# Substitutions in a minibinder against a Rhizobium BON domain

A cysteine, the only one in the target sequence, lies on a strand in the middle of the binding site, with further strands and loops on one side and a helical face on the other. The target was a BON domain-containing protein from Rhizobium, and the binder was a helical miniprotein of 75 residues.

Target sequence: MFMSILPAGGIVGAQMAGLRAAVSSAIAYAAGLEDARISVTEDSGVIYLDGSAPSLRVLETAIGVARDIAGNAICNRIEPAY

Starting design: SPRQEILIRMIINNLSLTDEEIEKVRELAEKIPVEKLKEIYERLKKIIKSGKQSFEEIQKLKEETIKELEELAAN

Co-folded model of the target and the binder:
């Protein structure tokens, strides 16, 4: 299995797109996030988490999932809906 | 106090921290009055919601916030 060519826009851009997709997928399938409405976007080397969470525990679960994948590139903008 | 703990978690959640930095923030913030933690959290929330920040700007916000916590925690 070989991945040899990255899109124009540089290596950092391709890595960030991959990280965004991984974070989005991980949040979509994580247990305990069924009641959250979280969007995942990428801009300027930052992966943004937007939306709402019904509790602090749900919010922290989403952030934890995202940080496990993208580390300090995560910017949390999720609103507590409680 | 439970209210202090909640605010500490909310501050941590609004910064781009490594595991090591999270532990540092927890240690500093447990020494800080609830009202000061609330002020810090509200400021962070406002900054983050005002627009998109570059990775560099987010790291600067983290560094400035940790420095403020260090100053407030000092006796």
């Amino acid at each position: 299995m070989f991945m040899s060519i990255l899109p124009a826009g540089g290596i950092v851009g391709a890595q960030m797109a991959g990280l965004r997709a991984a974070v989005s997928s991980a949040i979509a399938y994580a247990a305990g996030l069924e009641d959250a409405r979280i969007s995942v976007t990428e801009d300027s080397g930052v992966i943004y988490l937007d939306g709402s969470a019904p509790s602090l525990r749900v919010l922290e679960t989403a952030i934890g999932v995202a940080r496990d994948i993208a580390g300090n590139a995560i910017c949390n903008r999720i609103e507590p809906a409680y | 106090s439970p209210r202090q703990e909640i605010l500490i978690r909310m501050i941590i959640n609004n910064l781009s921290l490594t595991d090591e930095e999270i532990e540092k923030v927890r240690e500093l913030a447990e020494k800080i009055p609830v009202e000061k933690l609330k002020e810090i959290y509200e400021r962070l929330k406002k900054i983050i919601k005002s627009g998109k920040q570059s990775f560099e700007e987010i790291q600067k916000l983290k560094e400035e916030t940790i420095k403020e916590l260090e100053e407030l925690a000092a006796n």

All structures and effects described here came from computation, and none was measured in the laboratory.

In the starting model, the binder's first helix lay against the target's helical face, and the loop after it reached target Arg67 and Asn72. The third and fourth helices, with the loop joining them, covered the strands around target Tyr48 and Cys75. Each new design was made from the best design so far and compared with it.

## Design 1: T18F

Binder Thr18, in the loop after the first helix, had no stable contact with the target. Its replacement by phenylalanine was predicted to be beneficial. The ring packed against target Gly71 and Asn72, probably because a large, flat side chain could reach and cover a loop surface that threonine left open. T18F was carried forward.

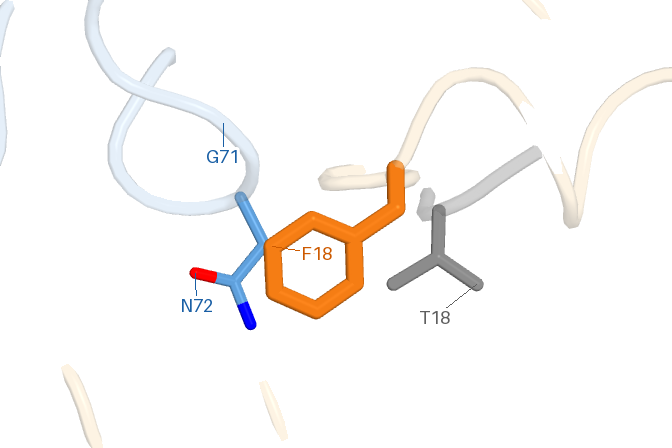
T18F beside target Gly71 and Asn72, with the old side chain gray, the new one orange and target residues blue. Each close-up shows one of several predicted models, with close polar atoms joined by dashes; some don't hold up in repeat predictions, and the text doesn't count them.

## Design 2: G51M

Binder Gly51, in the loop after the third helix, only grazed target Tyr48 and Arg77. With methionine here the design ranked far worse, and no reliable complex was obtained. The loop may have needed a backbone conformation that favors glycine, or lacked room for a side chain.

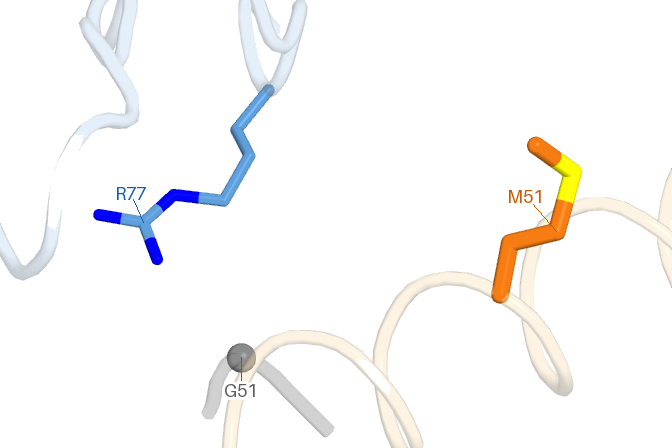
G51M near target Arg77, with the variant laid onto the earlier design's pose.

## Design 3: S16R

Ser16, in the binder's first loop, rested against target Asn72. Arginine in its place was predicted to be severely damaging. The binder could not be placed with confidence, which suggested that a long, charged side chain did not fit where this loop approached the target.

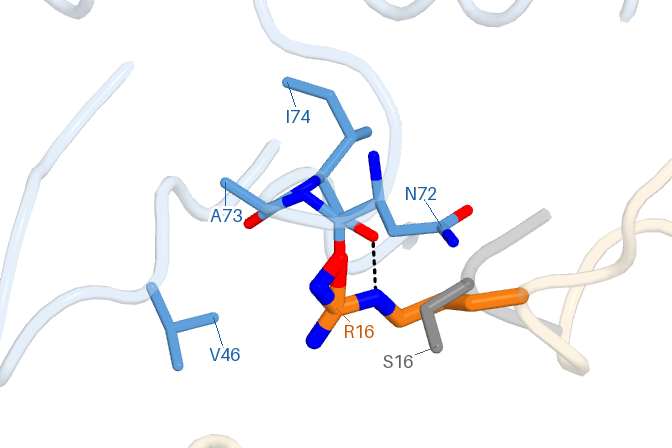
S16R with target Val46, Asn72, Ala73 and Ile74.

## Design 4: S54Y

Binder Ser54, just before the fourth helix, lightly brushed target Ser44 and Val46. The tyrosine variant was far inferior by the score and gave no dependable binding geometry. Serines often cap the beginning of a helix, so the loss of such a cap, or the bulk of the ring, may have been responsible.

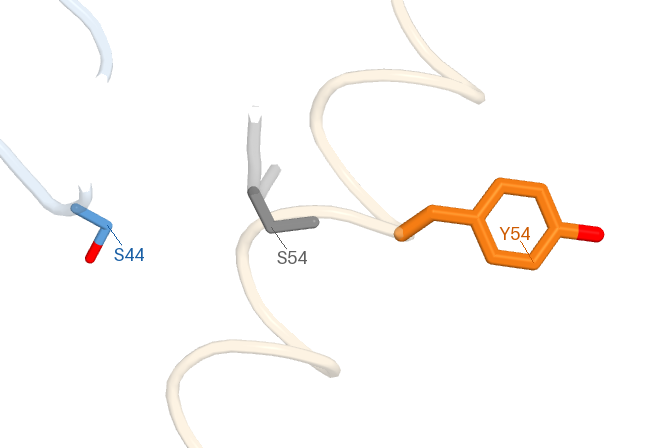
S54Y near target Ser44, with the variant superimposed on the earlier design's pose.

## Design 5: F18T/F55K

Two binder phenylalanines were replaced together: Phe18, which covered target Gly71 and Asn72, and Phe55 of the fourth helix, which lay on target Asn72 and Ala73. The pair was predicted to be deleterious. Thr18 hardly reached Asn72, Lys55 lay against target Gly45 instead, and binder Gln59 lost its hold on Asn72. Uncovering this target loop was the likely cost. Threonine had already ranked below phenylalanine at position 18, so the lysine's share was unclear.

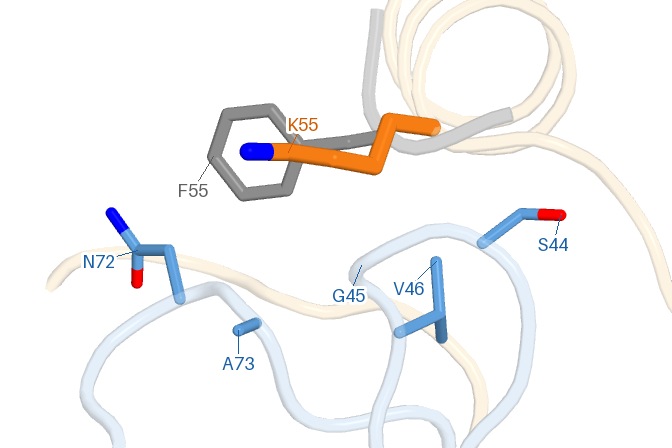
F55K with target Ser44, Gly45, Val46, Asn72 and Ala73.

## Design 6: M10F

Met10, on the binder's first helix, made no persistent target contact. Phenylalanine at this position was predicted to impair binding greatly, and the model settled on no convincing arrangement. The contacts offered no explanation, although a rigid ring may have been harder to accommodate than a flexible chain.

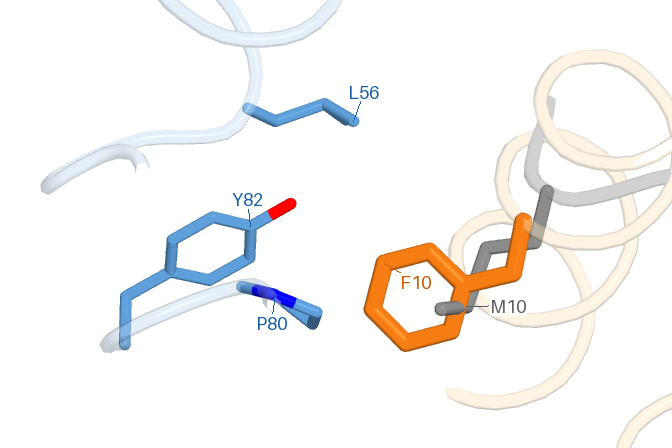
M10F with target Leu56, Pro80 and Tyr82.

## Design 7: S16E

Glutamate was substituted for binder Ser16, the small residue against target Asn72. The design ranked far worse, with no trustworthy model of the complex. Since arginine had fared similarly, the difficulty probably lay in size or in burying a charge of either sign.

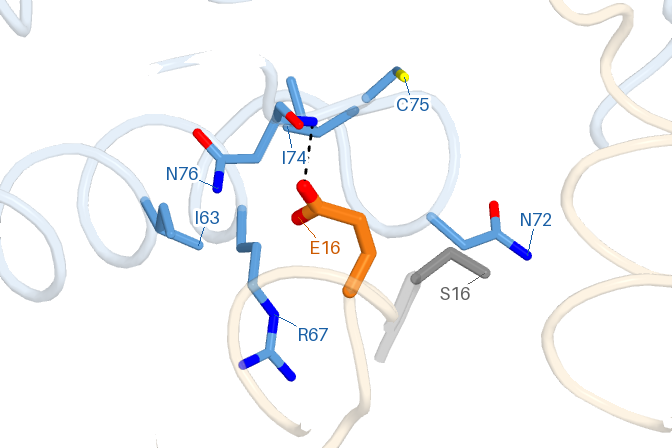
S16E with target Ile63, Arg67, Asn72 and Ile74 to Asn76.

## Design 8: L17K

Leu17, in the binder's first loop, hydrogen-bonded to target Arg67 through its backbone. Lysine here was predicted to be highly deleterious and left the binder's placement uncertain. The nonpolar leucine may have held the loop in shape, and a positive charge near Arg67 could have added repulsion.

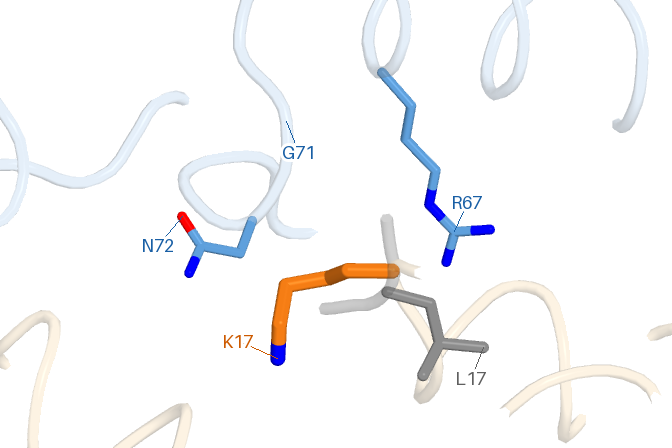
L17K with target Arg67, Gly71 and Asn72.

## Design 9: I48S/Q53P

Ile48, on the binder's third helix, packed against target Arg77, while Gln53 in the following loop made only glancing contact with target Val46 and Tyr48. Their replacement by serine and proline was predicted to be strongly advantageous, and both were carried forward.

Ser48 hydrogen-bonded to the backbone of target Asn76, and the backbones of binder Ser48 and Gly51 both bonded to target Arg77. Pro53 packed on target Cys75 and made a backbone hydrogen bond to Tyr48, against which binder Lys52 also settled. A smaller residue at 48 and a stiffer loop plausibly let this segment sit closer, although this design alone could not apportion the credit.

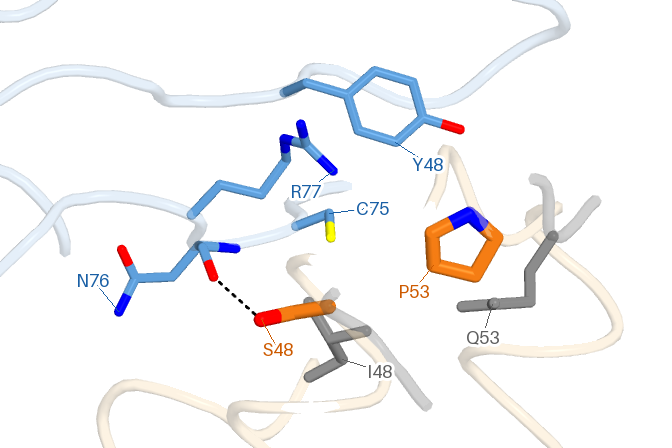
I48S/Q53P with target Tyr48, Cys75, Asn76 and Arg77.

## Design 10: M10Q

Binder Met10 by now made faint contact with target Leu56. The glutamine variant was superior by the score and became the best design so far. Gln10 only skimmed target Leu56 and Tyr82, while binder Ile6 gained packing on Leu56. These small changes did not clearly explain the result, but a flexible, polar side chain may have suited this edge better than methionine or phenylalanine.

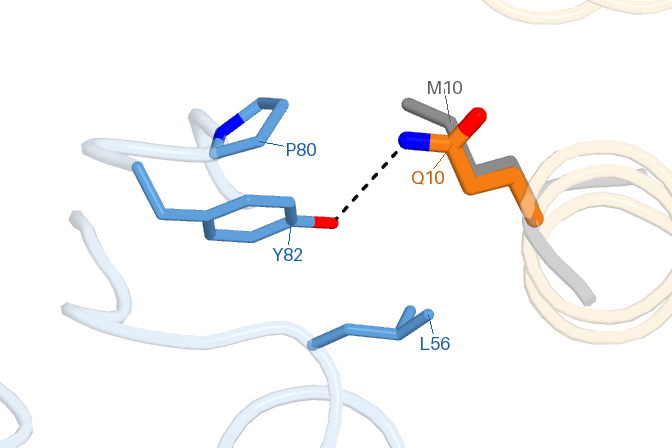
M10Q with target Leu56, Pro80 and Tyr82.

## Design 11: P53Q

Binder Pro53, which lay on target Cys75 and bonded through its backbone to Tyr48, was returned to glutamine. The design ranked far worse. The bond to Tyr48 survived, but the Cys75 packing disappeared, as did the backbone bonds from binder Ser48 and Gly51 to target Arg77. A new salt bridge between binder Lys52 and target Asp43 did not compensate. Proline therefore mattered in its own right, probably by organizing the whole loop.

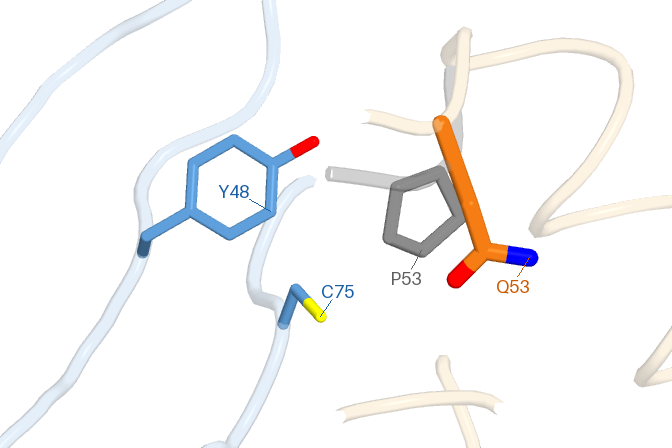
P53Q with target Tyr48 and Cys75.

## Design 12: Q59R

Gln59, on the binder's fourth helix, formed a hydrogen bond with target Asn72. Arginine was predicted to impair binding. It found no lasting partner on the target, suggesting that the shorter, neutral amide was better matched to the asparagine.

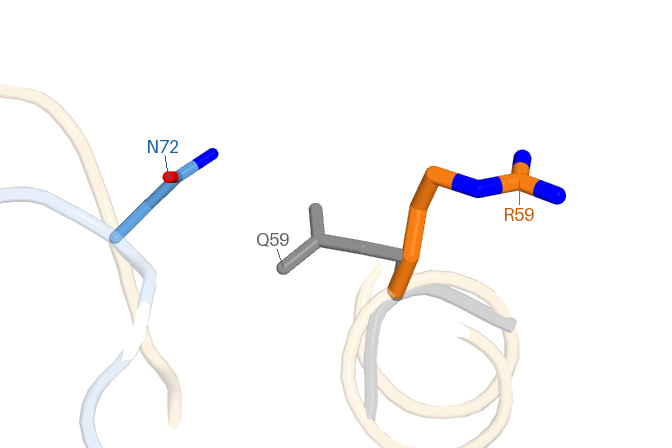
Q59R beside target Asn72.

## Design 13: S54Y/F55N

Binder Ser54 lay at the fringe of target Val46 and Tyr48, and its neighbor Phe55 packed on target Val46 and Ala73. Changing them to tyrosine and asparagine was predicted to be very damaging. Tyr54 scarcely met target Ser44 and Val46, Asn55 made no consistent contact, and binder Ser48 lost its bond to target Arg77. Exposing the nonpolar patch probably hurt, but S54Y alone had been strongly deleterious, so the effect could not be assigned to F55N.

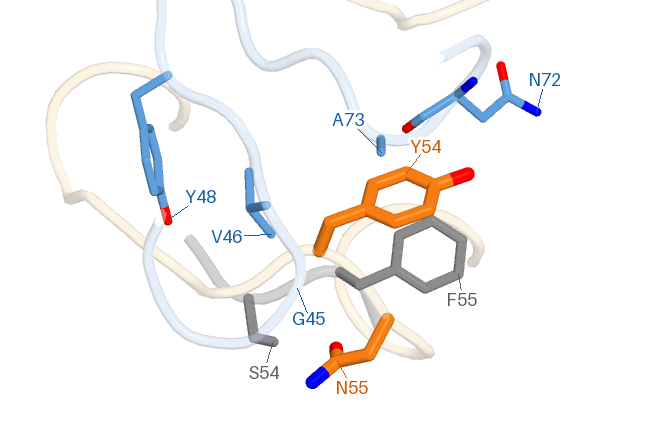
S54Y/F55N with target Gly45, Val46, Tyr48, Asn72 and Ala73.

## Design 14: R9E

Arg9, on the binder's first helix, packed against target Leu56 and Glu60 and formed a salt bridge with the latter. With glutamate the design was far inferior by the score. Glu9 still touched Leu56 but placed a negative charge beside Glu60. Binder Asn13 also lost its packing on Glu60, and Ile12 its backbone bond to target Arg67. Turning attraction into repulsion appeared to loosen the helix, an effect not offset by a new salt bridge from binder Lys45 to target Glu79.

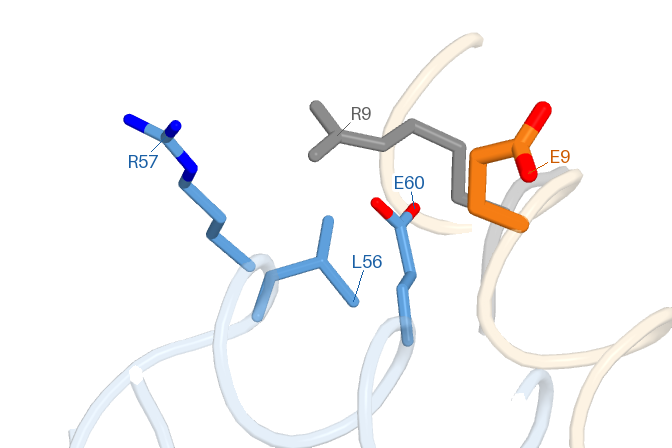
R9E with target Leu56, Arg57 and Glu60.

## Design 15: S48I

Binder Ser48, whose backbone bonded to target Arg77, was returned to isoleucine. This was predicted to be strongly deleterious. Ile48 kept the bond and added packing on Arg77, but more distant contacts were lost: binder Ile22 with target Arg67, and binder Gln59 with target Asn72. The branched side chain may have shifted the binder as a whole. Together with design 11, this indicated that Ser48 and Pro53 were each needed for their joint benefit.

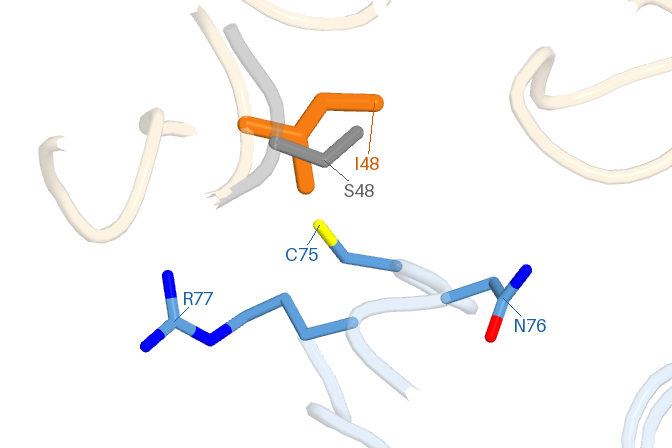
S48I with target Cys75, Asn76 and Arg77.

## Design 16: F18Q/D19V

Binder Phe18 covered target Gly71 and Asn72, and Asp19, at the start of the second helix, sat near the like-charged target Asp68. The change to glutamine and valine was predicted to be neutral and was not adopted. Gln18 packed on Asn72 alone, Val19 packed on target Arg67, and binder Ser16 gained a hydrogen bond to the backbone of target Ile74. Relief of the repulsion may have balanced the loss of the ring, but neither substitution was tested alone.

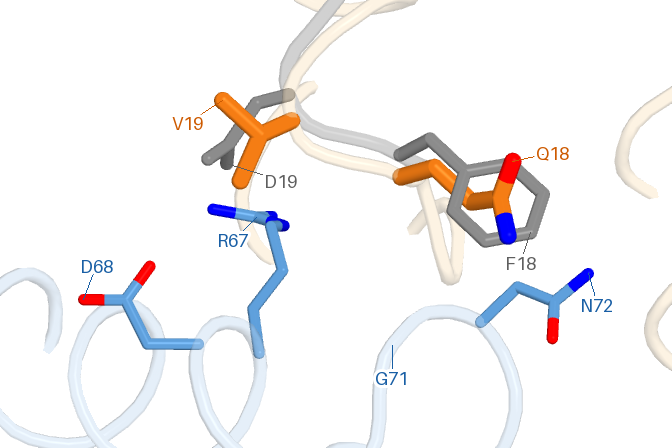
F18Q/D19V with target Arg67, Asp68, Gly71 and Asn72.

## Design 17: F18K

Lysine replaced binder Phe18, the ring lying over target Gly71 and Asn72. The design ranked worse. Lys18 retained contact with Asn72 but not Gly71, consistent with a slender, charged chain covering this loop less well than an aromatic face.

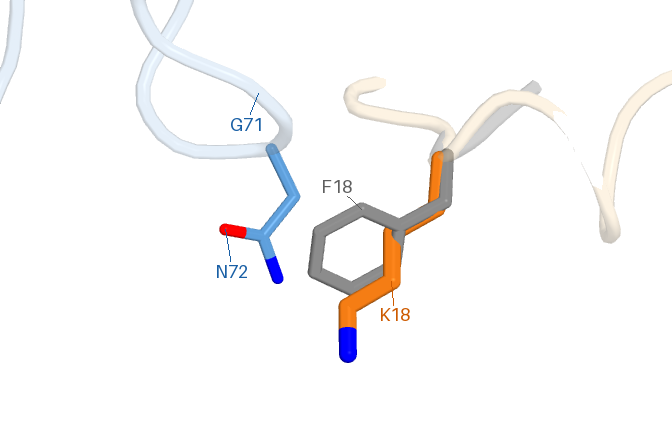
F18K with target Gly71 and Asn72.

## Design 18: L17Q

Binder Leu17, with its backbone bond to target Arg67, was changed to glutamine. The substitution was predicted to be damaging. The bond persisted, yet binder Phe55 lost target Val46 and binder Gln59 lost target Asn72. As uncharged glutamine also did harm, though less than lysine, leucine's nonpolar side chain probably helped to support the binding surface.

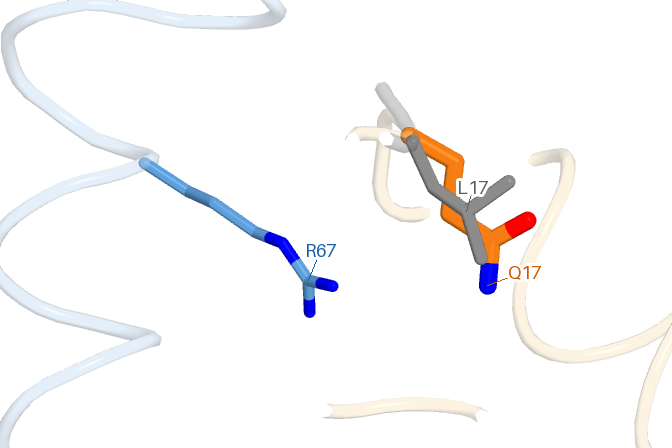
L17Q beside target Arg67.

## The final design

The best design overall was design 10, carrying M10Q/T18F/I48S/Q53P. It ranked far better than the starting design, and its interface was predicted with confidence.

Final sequence: SPRQEILIRQIINNLSLFDEEIEKVRELAEKIPVEKLKEIYERLKKISKSGKPSFEEIQKLKEETIKELEELAAN

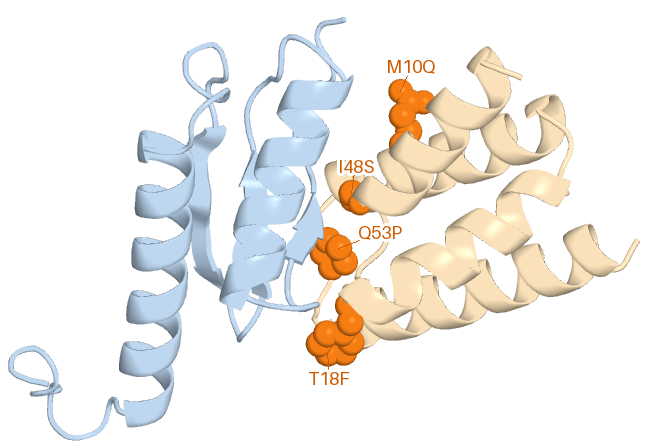
The final complex, with the target pale blue, the binder pale orange and the side chains that differ from the start as orange spheres.

## What the target wants from a binder

On the target's helical face, the predictions favored a positive residue at binder position 9, paired with target Glu60. In the final model, binder Ile6 and Asn13 packed on the same face, while Asn13 and Asn14 hydrogen-bonded to target Asn76, although these positions were never varied. At position 10, glutamine was preferred to methionine.

Around target Arg67, Gly71 and Asn72, the favored binder loop had a small serine at 16, a nonpolar leucine at 17 and an aromatic ring at 18. Glutamine at 18 was tolerated in combination with valine at 19. Binder Gln59 supplied a neutral hydrogen-bonding partner for target Asn72.

Along the target's strands, the predictions favored a compact segment that bonded through its backbone to target Tyr48 and Arg77, with binder Ser48, Gly51, Pro53 and Ser54. Binder Phe55 and Ile58 covered the nonpolar patch of target Val46, Ala73 and Cys75, though neither was tested alone.

The predictions argued against a negative charge at binder position 9, an aromatic ring at 10, long charged residues at 16, 18 or 59, polar residues at 17, loss of the proline at 53, and added bulk at 48, 51 or 54.